A methionine on one strand of ectoine synthase from Rhizobium radiobacter offers a flexible, oily side chain, and two helices of a 77-residue minibinder start out gathered around it. Computation is the only source of the structures and binding effects described here, and none has been measured.

Target: MILRSLASIEGTERDIQSGTGKWRSMRLALAEDGAGASFSVTTVYAGTVTRMHYRNHVETVYILEGEAVLTNHETNEMHPIRGGDLYILDKHERHSVHAITLLKAISIFSPPLTGAEDHDDSGSYPAS

Starting binder: DEEEEDEDGDEEEDKALRAIAKIFMGLYRNKNGTAKFFRKLEKKLRKAQRRFADKKGFDKLFKHLLKLIEKRIKEAQ

The two are predicted to dock like this:
Amino acid sequence: MILRSLASIEGTERDIQSGTGKWRSMRLALAEDGAGASFSVTTVYAGTVTRMHYRNHVETVYILEGEAVLTNHETNEMHPIRGGDLYILDKHERHSVHAITLLKAISIFSPPLTGAEDHDDSGSYPAS
Amino acid sequence: DEEEEDEDGDEEEDKALRAIAKIFMGLYRNKNGTAKFFRKLEKKLRKAQRRFADKKGFDKLFKHLLKLIEKRIKEAQ
Repeated sequence: MILRSLASIEGTERDIQSGTGKWRSMRLALAEDGAGASFSVTTVYAGTVTRMHYRNHVETVYILEGEAVLTNHETNEMHPIRGGDLYILDKHERHSVHAITLLKAISIFSPPLTGAEDHDDSGSYPAS
Repeated sequence: DEEEEDEDGDEEEDKALRAIAKIFMGLYRNKNGTAKFFRKLEKKLRKAQRRFADKKGFDKLFKHLLKLIEKRIKEAQ
């Protein structure tokens, strides 16, 4: 049995601050834990835009609090999202999130992240 | 994987996405808006489209949002 809290990982290598100040990711479960998925609590700061493309993982995101605009760059569809909403990038979509307010979310990756992945400034999708 | 899609957006791309998101939220929050209101949003979107014309990656996104606004103008007339 593994038990962790946000408090137990604060300030450790599982507590990642982005280099640009856009977001903070607190990684409660990683591949080394053997649960078959990773689990992070992520804070995205108000007014920021984060672009992401996870080629090797399906990401499930549950919004704990806040408001944002999710843009699917494969379809050019835009979606308002808020606390209580969930989205799944089951086709590895290039996407962006514009945080209207401070956003808190749970991010689940399958297969799990190893903790070596860099979330700094690097969520961008390829330019054509 | 060294080829992860970690392409950083520049400051101008971030500004374009913020402008697009604001206009989209104007549409979403004002479902019963007037044609005058939506024409004002269309004007803002076209201004943003001209400002960010050198960012070719956004052409489809601007076009999609413009279609949504034009539909709302027709529905509100």

That methionine is the target's M78, near V69 and P80, with the charged K22, R51 and E67 elsewhere in the site. Each variant is built on and compared with the current lead, initially the starting binder. Mutations always refer to the binder.

## Variant 1

What do D8->L, D14->K and F24->V do together?

Prediction: The variant underperforms badly in silico and is dropped. No reliable pose emerges. Loop residue D8 only grazes the target's R51, but in helix 1, D14 forms salt bridges with its K22 and R51, and F24 rests on its V69, M78, H79 and P80. Charge reversal and the missing ring are both plausible causes.

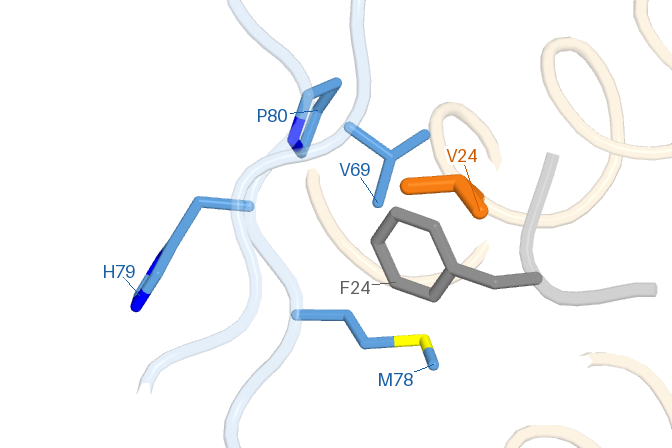
F24->V near the target's V69, M78, H79 and P80, with the old side chain gray, the new one orange and target residues blue. These views use one predicted model apiece and draw its polar contacts as dashes; the description keeps to bonds found in a majority of the models.

## Variant 2

How does A21->V in helix 1 fare?

Prediction: It is computed to be favorable and becomes the current lead. Like alanine, valine sits against the target's V69 and H98. The pose shifts, so the gain may reflect either extra nonpolar surface or a repositioned helix.

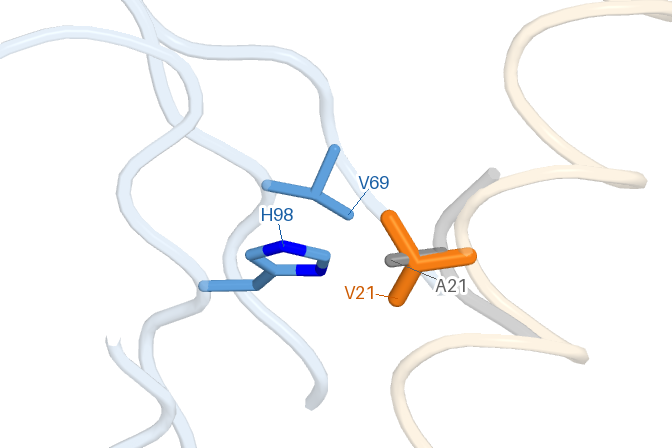
A21->V beside the target's V69 and H98.

## Variant 3

What follows from Y28->F in helix 1?

Prediction: This mutation is computed to be strongly unfavorable and is not kept. Tyrosine lies against the target's P80, whereas the phenylalanine variant finds no dependable pose. Only a hydroxyl is removed, and the contacts do not explain so large an effect.

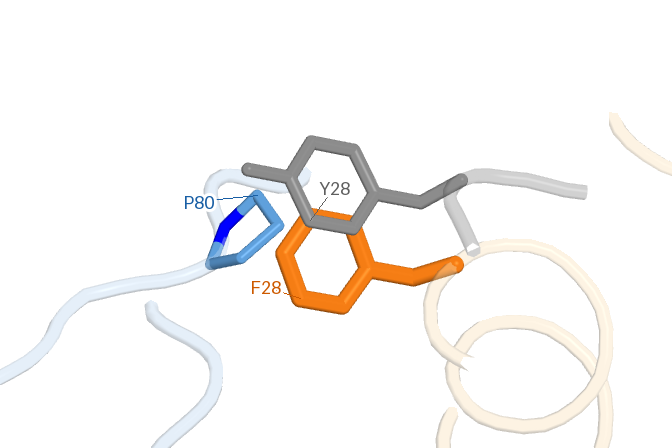
Y28->F beside the target's P80.

## Variant 4

What is the effect of E2->L, E5->M, D14->Y and L65->F?

Prediction: The set underperforms by a wide margin in silico, so the lead stands. No convincing pose is found. E2 and E5 have no steady partners to lose, while D14 pairs with the target's K22 and R51, and L65 in helix 3 touches its M78. Rings at those two positions may crowd the interface, though neither is tested alone.

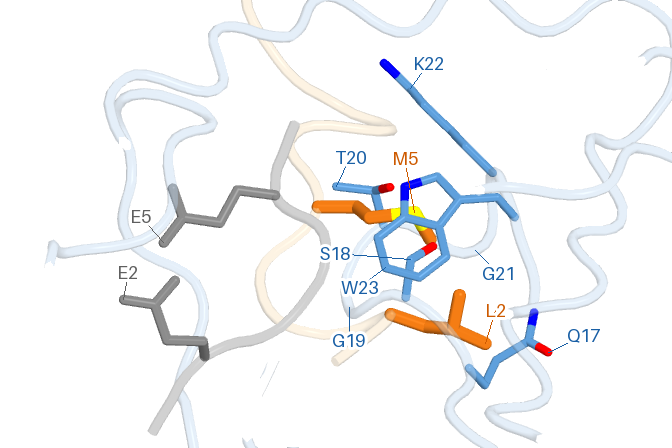
E2->L and E5->M, laid onto the earlier pose, near the target's stretch from Q17 to W23.

## Variant 5

How do E4->W, D10->S and V21->G change things?

Prediction: Together they outperform the current lead in silico, and all are carried forward. In a shifted pose, W4 brushes the target's D120 and S122, where the strand's glutamate had no steady partner. Position 10 goes from grazing the target's R51 to hydrogen bonding with it through the binder's backbone.

G21 retains only faint contact with the target's V69 and H98, so valine's bulk is evidently dispensable here. Binder F24 gains packing on the target's H79, while binder R18 loses a hydrogen bond to the target's G47 backbone. No single mutation can take the credit.

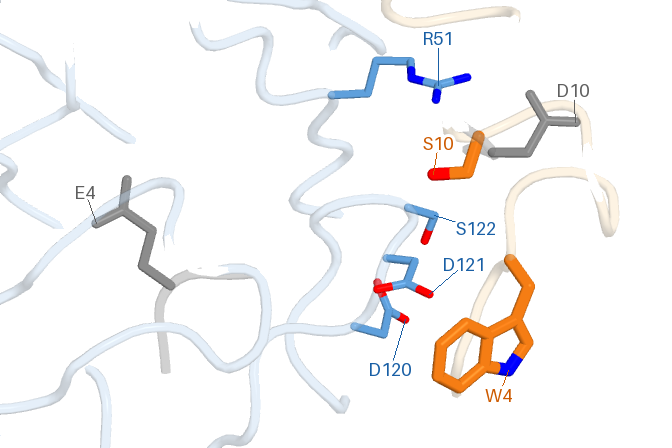
E4->W and D10->S near the target's R51, D120, D121 and S122, with the old binder laid onto the new pose.

## Variant 6

What does I20->M do in helix 1?

Prediction: Methionine is computed to be favorable, giving a new lead. Both side chains only skim the target's M78, and the pose shifts. An unbranched, flexible chain may settle more easily there, but the contacts show no clear cause.

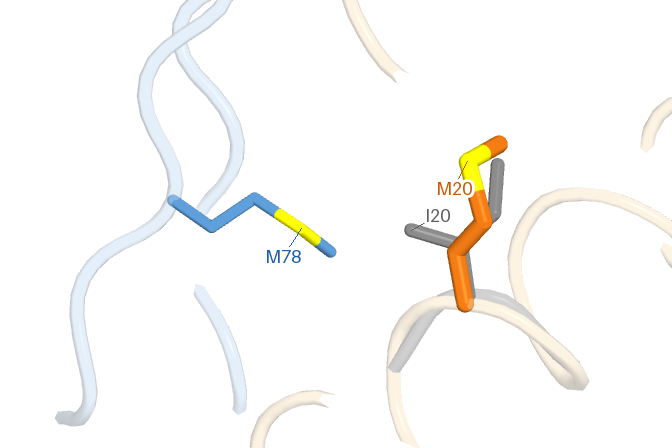
I20->M beside the target's M78.

## Variant 7

How does Y28->F behave in this background?

Prediction: It underperforms in silico, less severely than before, and tyrosine stays. Phenylalanine still rests on the target's P80, in a shifted pose. The two tests suggest that the hydroxyl matters, although no partner for it is apparent.

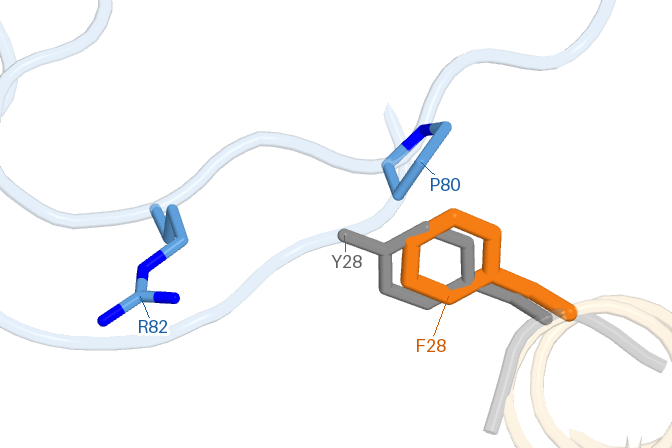
Y28->F near the target's P80 and R82.

## Variant 8

What comes of E2->M, D8->Q and K60->Q?

Prediction: The combination is computed to be roughly neutral and is set aside. As the pose shifts, position 2 goes from grazing the target's Y54 to making a backbone hydrogen bond with it and packing on the target's W23. Q8 loses a faint touch on the target's R51. In helix 3, Q60 meets the target's N76 more lightly than lysine does, while binder H64 gains a hydrogen bond to the N76 backbone. Gains and losses may cancel.

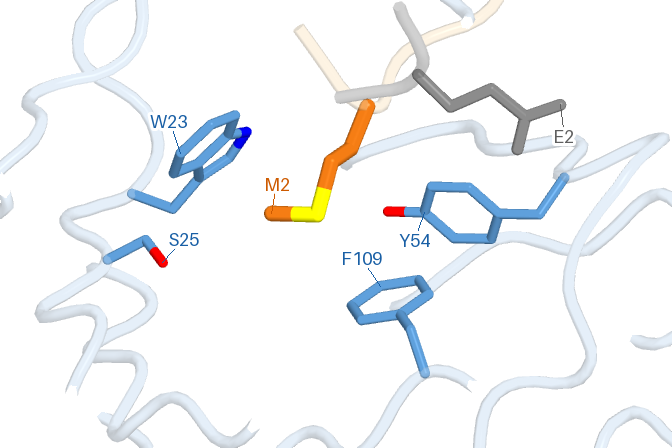
E2->M near the target's W23, S25, Y54 and F109, with the old binder laid onto the new pose.

## Variant 9

Where do E5->R, M20->N and L61->N take the design?

Prediction: They are computed to be unfavorable, and none is retained. L61 in helix 3 fits against the target's T71, N76 and M78, whereas asparagine only skims T71, H73 and N76. N20, like methionine, grazes the target's M78. Polar amides probably suit this oily neighborhood poorly.

Position 5 trades packing on the target's T20 for light contact with its R51 and D121. In the shifted pose, binder E13 loses its salt bridge to R51, though binder W4 gains packing on the target's R51, H73 and R94.

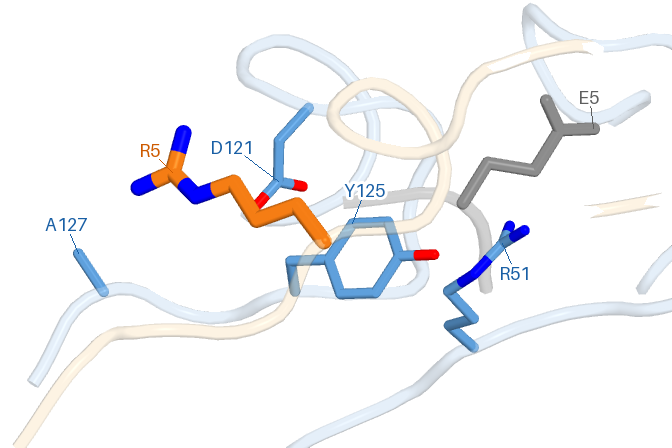
E5->R near the target's R51, D121, Y125 and A127, with the old binder laid onto the new pose.

## Variant 10

What about E3->H, E5->S, E7->R and R18->A?

Prediction: In silico the variant is about level with the lead, which stays. Positions 3, 5 and 7 give up contact with the target's Y54, T20 and H53, respectively. A18 in helix 1 keeps arginine's packing on the target's H98 but not on its V49. The pose shifts and binder K60 loses its packing on the target's N76, while binder W4 settles on the target's R51, H73 and R94, perhaps compensating.

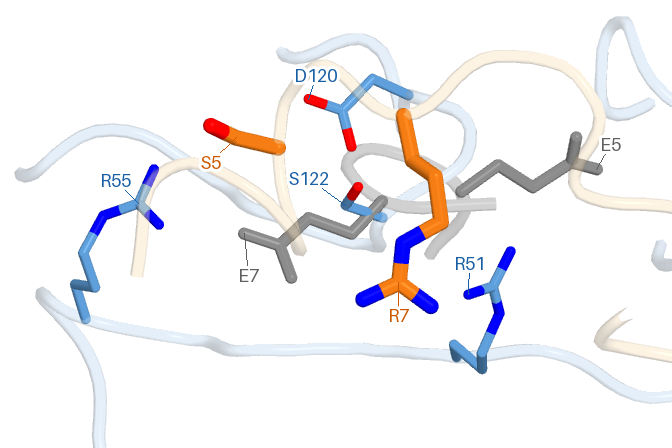
E5->S and E7->R near the target's R51, R55, D120 and S122, with the old binder laid onto the new pose.

## Variant 11

How do D1->S, R18->A, K60->G and H64->N fare?

Prediction: This set outperforms the current lead in silico and replaces it. N64 hydrogen bonds to the backbone of the target's N76, where histidine leaned on its E77. At the binder's tip, serine removes a negative charge near the target's E117, possibly easing repulsion.

A18 keeps the target's H98 but releases its V49, and G60 only grazes its N76. Smaller side chains may let neighbors approach, since binder D14 now packs on the target's V49 and binder M20 on its M78. The separate contributions are unknown.

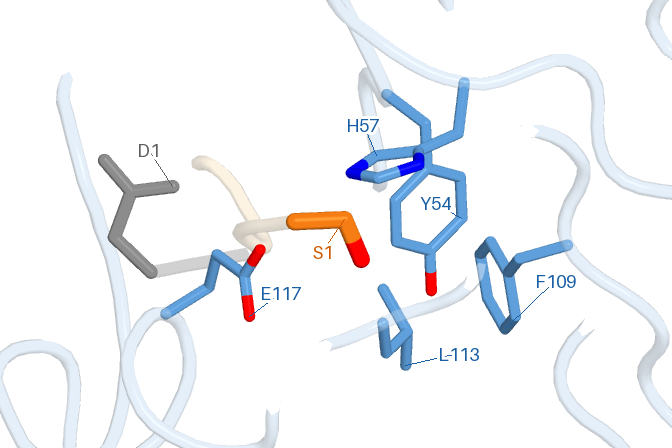
D1->S near the target's Y54, H57 and E117, with the old binder laid onto the new pose.

## Variant 12

What happens with S1->D, E5->M and F58->D?

Prediction: The trio is computed to be unfavorable and is discarded. The pose shifts, position 1 drifts from the target's E117 and D118 toward its N56, and M5 loses a light touch on its R51. F58 has no steady target contact, while aspartate grazes the target's H73 and N76. The ring may support the binder's own fold from helix 3, but that is an inference.

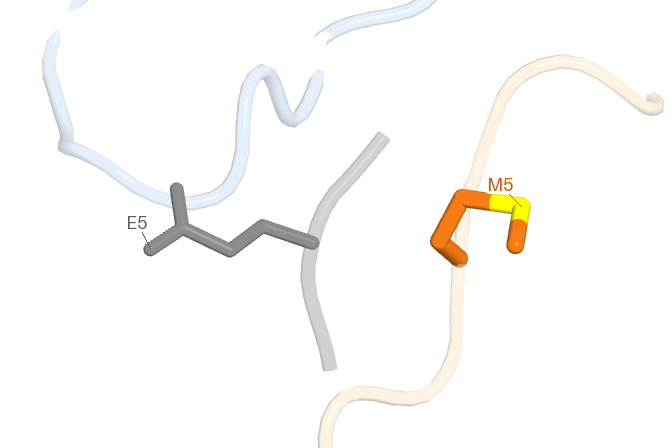
E5->M, with the old binder laid onto the new pose and no target residue close enough to draw.

## Variant 13

What do E5->S, D14->A and L65->Q bring?

Prediction: They make little computed difference, and the lead is unchanged. A14 loses the salt bridge to the target's K22 but keeps packing on its V49. Q65 meets the target's M78 more fully than leucine does, and S5 loses faint contact with its R51. The bridge appears expendable here, so its loss alone probably does not explain variants 1 and 4.

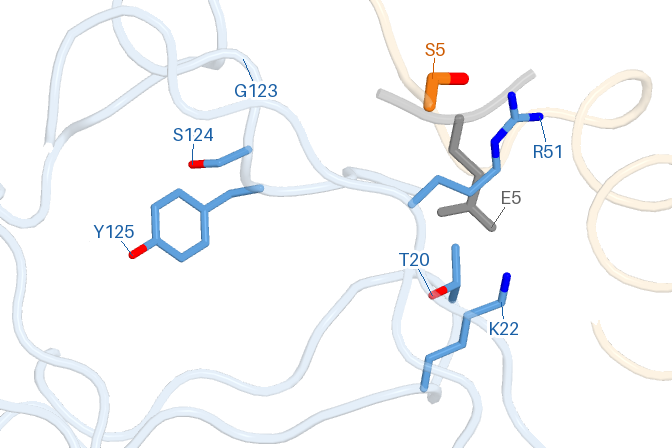
E5->S near the target's T20, K22, R51, S124 and Y125.

## Variant 14

How does the design respond to S1->D, E2->D, A18->K and F24->H?

Prediction: It underperforms in silico, so these mutations are left behind. D1 sits close to the like charge of the target's E117. H24 keeps the target's M78 and P80 but loses its V69 and H79, and binder M25 also leaves V69. Repulsion and thinner nonpolar cover are plausible costs.

There are added contacts too: D2 hydrogen bonds to the target's N56 and R55 backbone, and K18 to its G47 backbone. Binder M25 and Y28 also reach the target's E67 and R82, respectively.

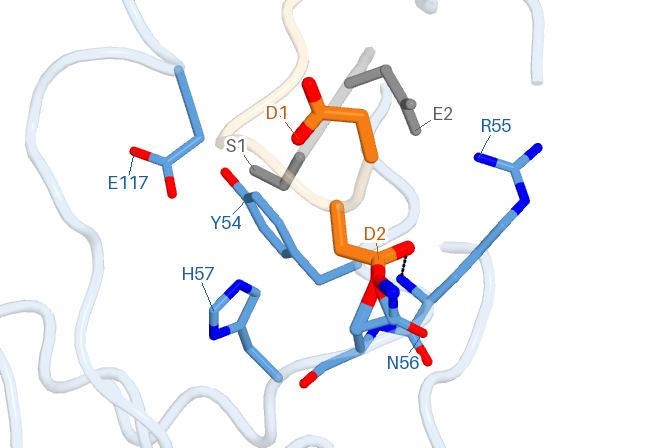
E2->D and S1->D near the target's Y54, R55, N56, H57 and E117, with the old binder laid onto the new pose.

## Variant 15

What does K22->D in the binder's helix 1 do?

Prediction: The mutation is computed to be about neutral and is not adopted. Lysine grazes the target's H98, while aspartate hydrogen bonds to it. That bond may merely replace one with water.

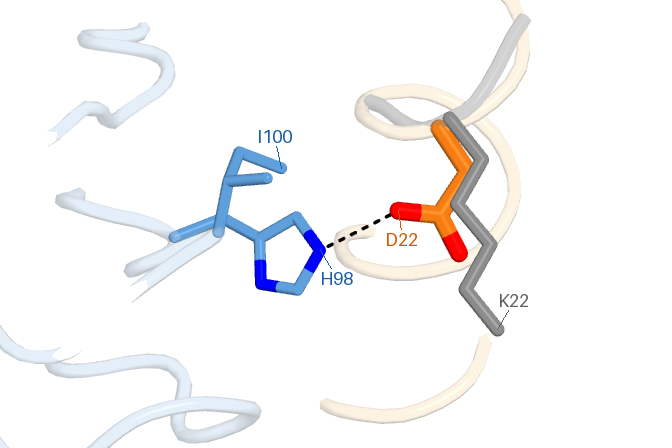
K22->D near the target's H98 and I100.

## Variant 16

What results from S10->D, A18->L and R29->K?

Prediction: The variant roughly matches the lead in silico and does not displace it. In helix 1, K29 preserves arginine's salt bridge to the target's E67, D10 grazes its R51 as serine does, and L18 adds its V49 to the H98 contact. Binder E3 gains a salt bridge to the target's R27, but binder M20 and L61 lose packing on its M78, possibly offsetting the gains.

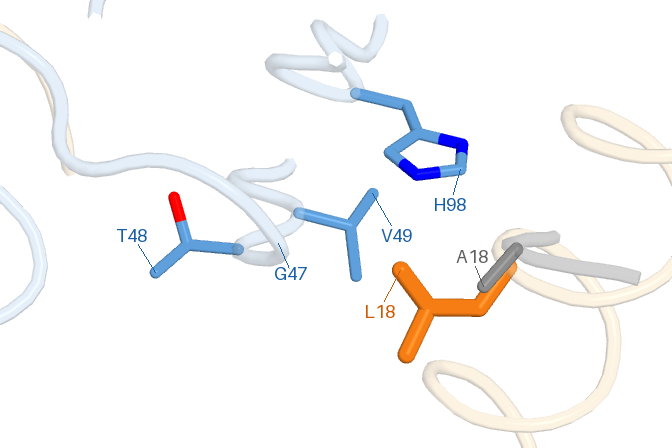
A18->L near the target's G47, T48, V49 and H98.

## Variant 17

How does G60->E in helix 3 fare?

Prediction: Its computed effect is essentially neutral, and glycine stays. Glutamate packs against the target's N76, which glycine only skims, but this extra contact seems to matter little.

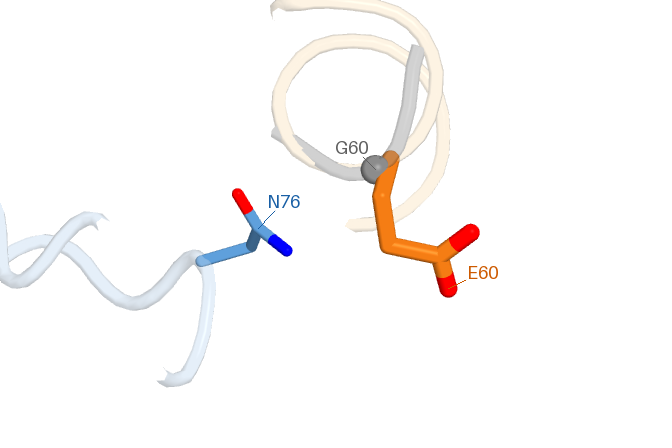
G60->E beside the target's N76.

## The resulting design

Variant 11 is the best overall, far outperforming the starting binder in silico with a confidently predicted interface. It carries D1->S, E4->W, D10->S, R18->A, I20->M, A21->G, K60->G and H64->N.

Final binder: SEEWEDEDGSEEEDKALAAMGKIFMGLYRNKNGTAKFFRKLEKKLRKAQRRFADKKGFDGLFKNLLKLIEKRIKEAQ

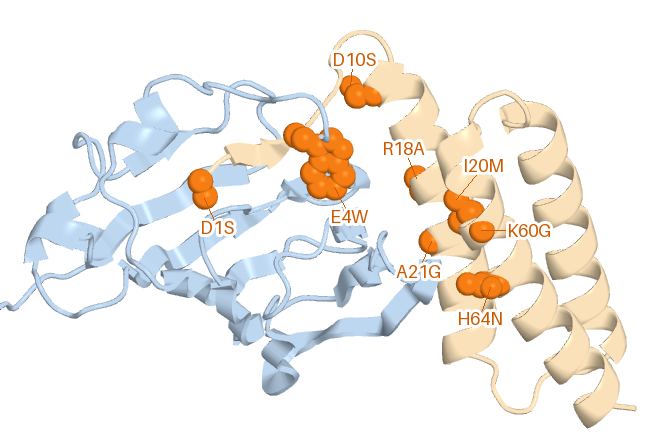
The final complex, with the target pale blue, the binder pale orange and side chains that differ from the start as orange spheres.

## What does this target want?

The predictions favor nonpolar cover over the target's V69, M78, P80 and I100, supplied by binder M20, F24, M25 and L61, with tyrosine rather than phenylalanine at 28. Binder L17 covers the target's V49 and R51, and the broad ring of W4 lies against its R51, M52, H53, H73 and R94, though W4 is never tested alone.

Around these, the modelled interface pairs acidic binder E13 and D14 with the target's R51 and K22, a basic residue at 29 with its E67, and the N64 amide with its N76 backbone. Binder positions 18, 22 and 60 appear tolerant, and 14 accepts alanine.

On the evidence of combined mutations, the predictions favor avoiding lysine or tyrosine at 14, smaller or polar replacements for F24, asparagine at 20 and 61, and aspartate at 1 or 58. Extra contacts at the rim bring little predicted gain by themselves.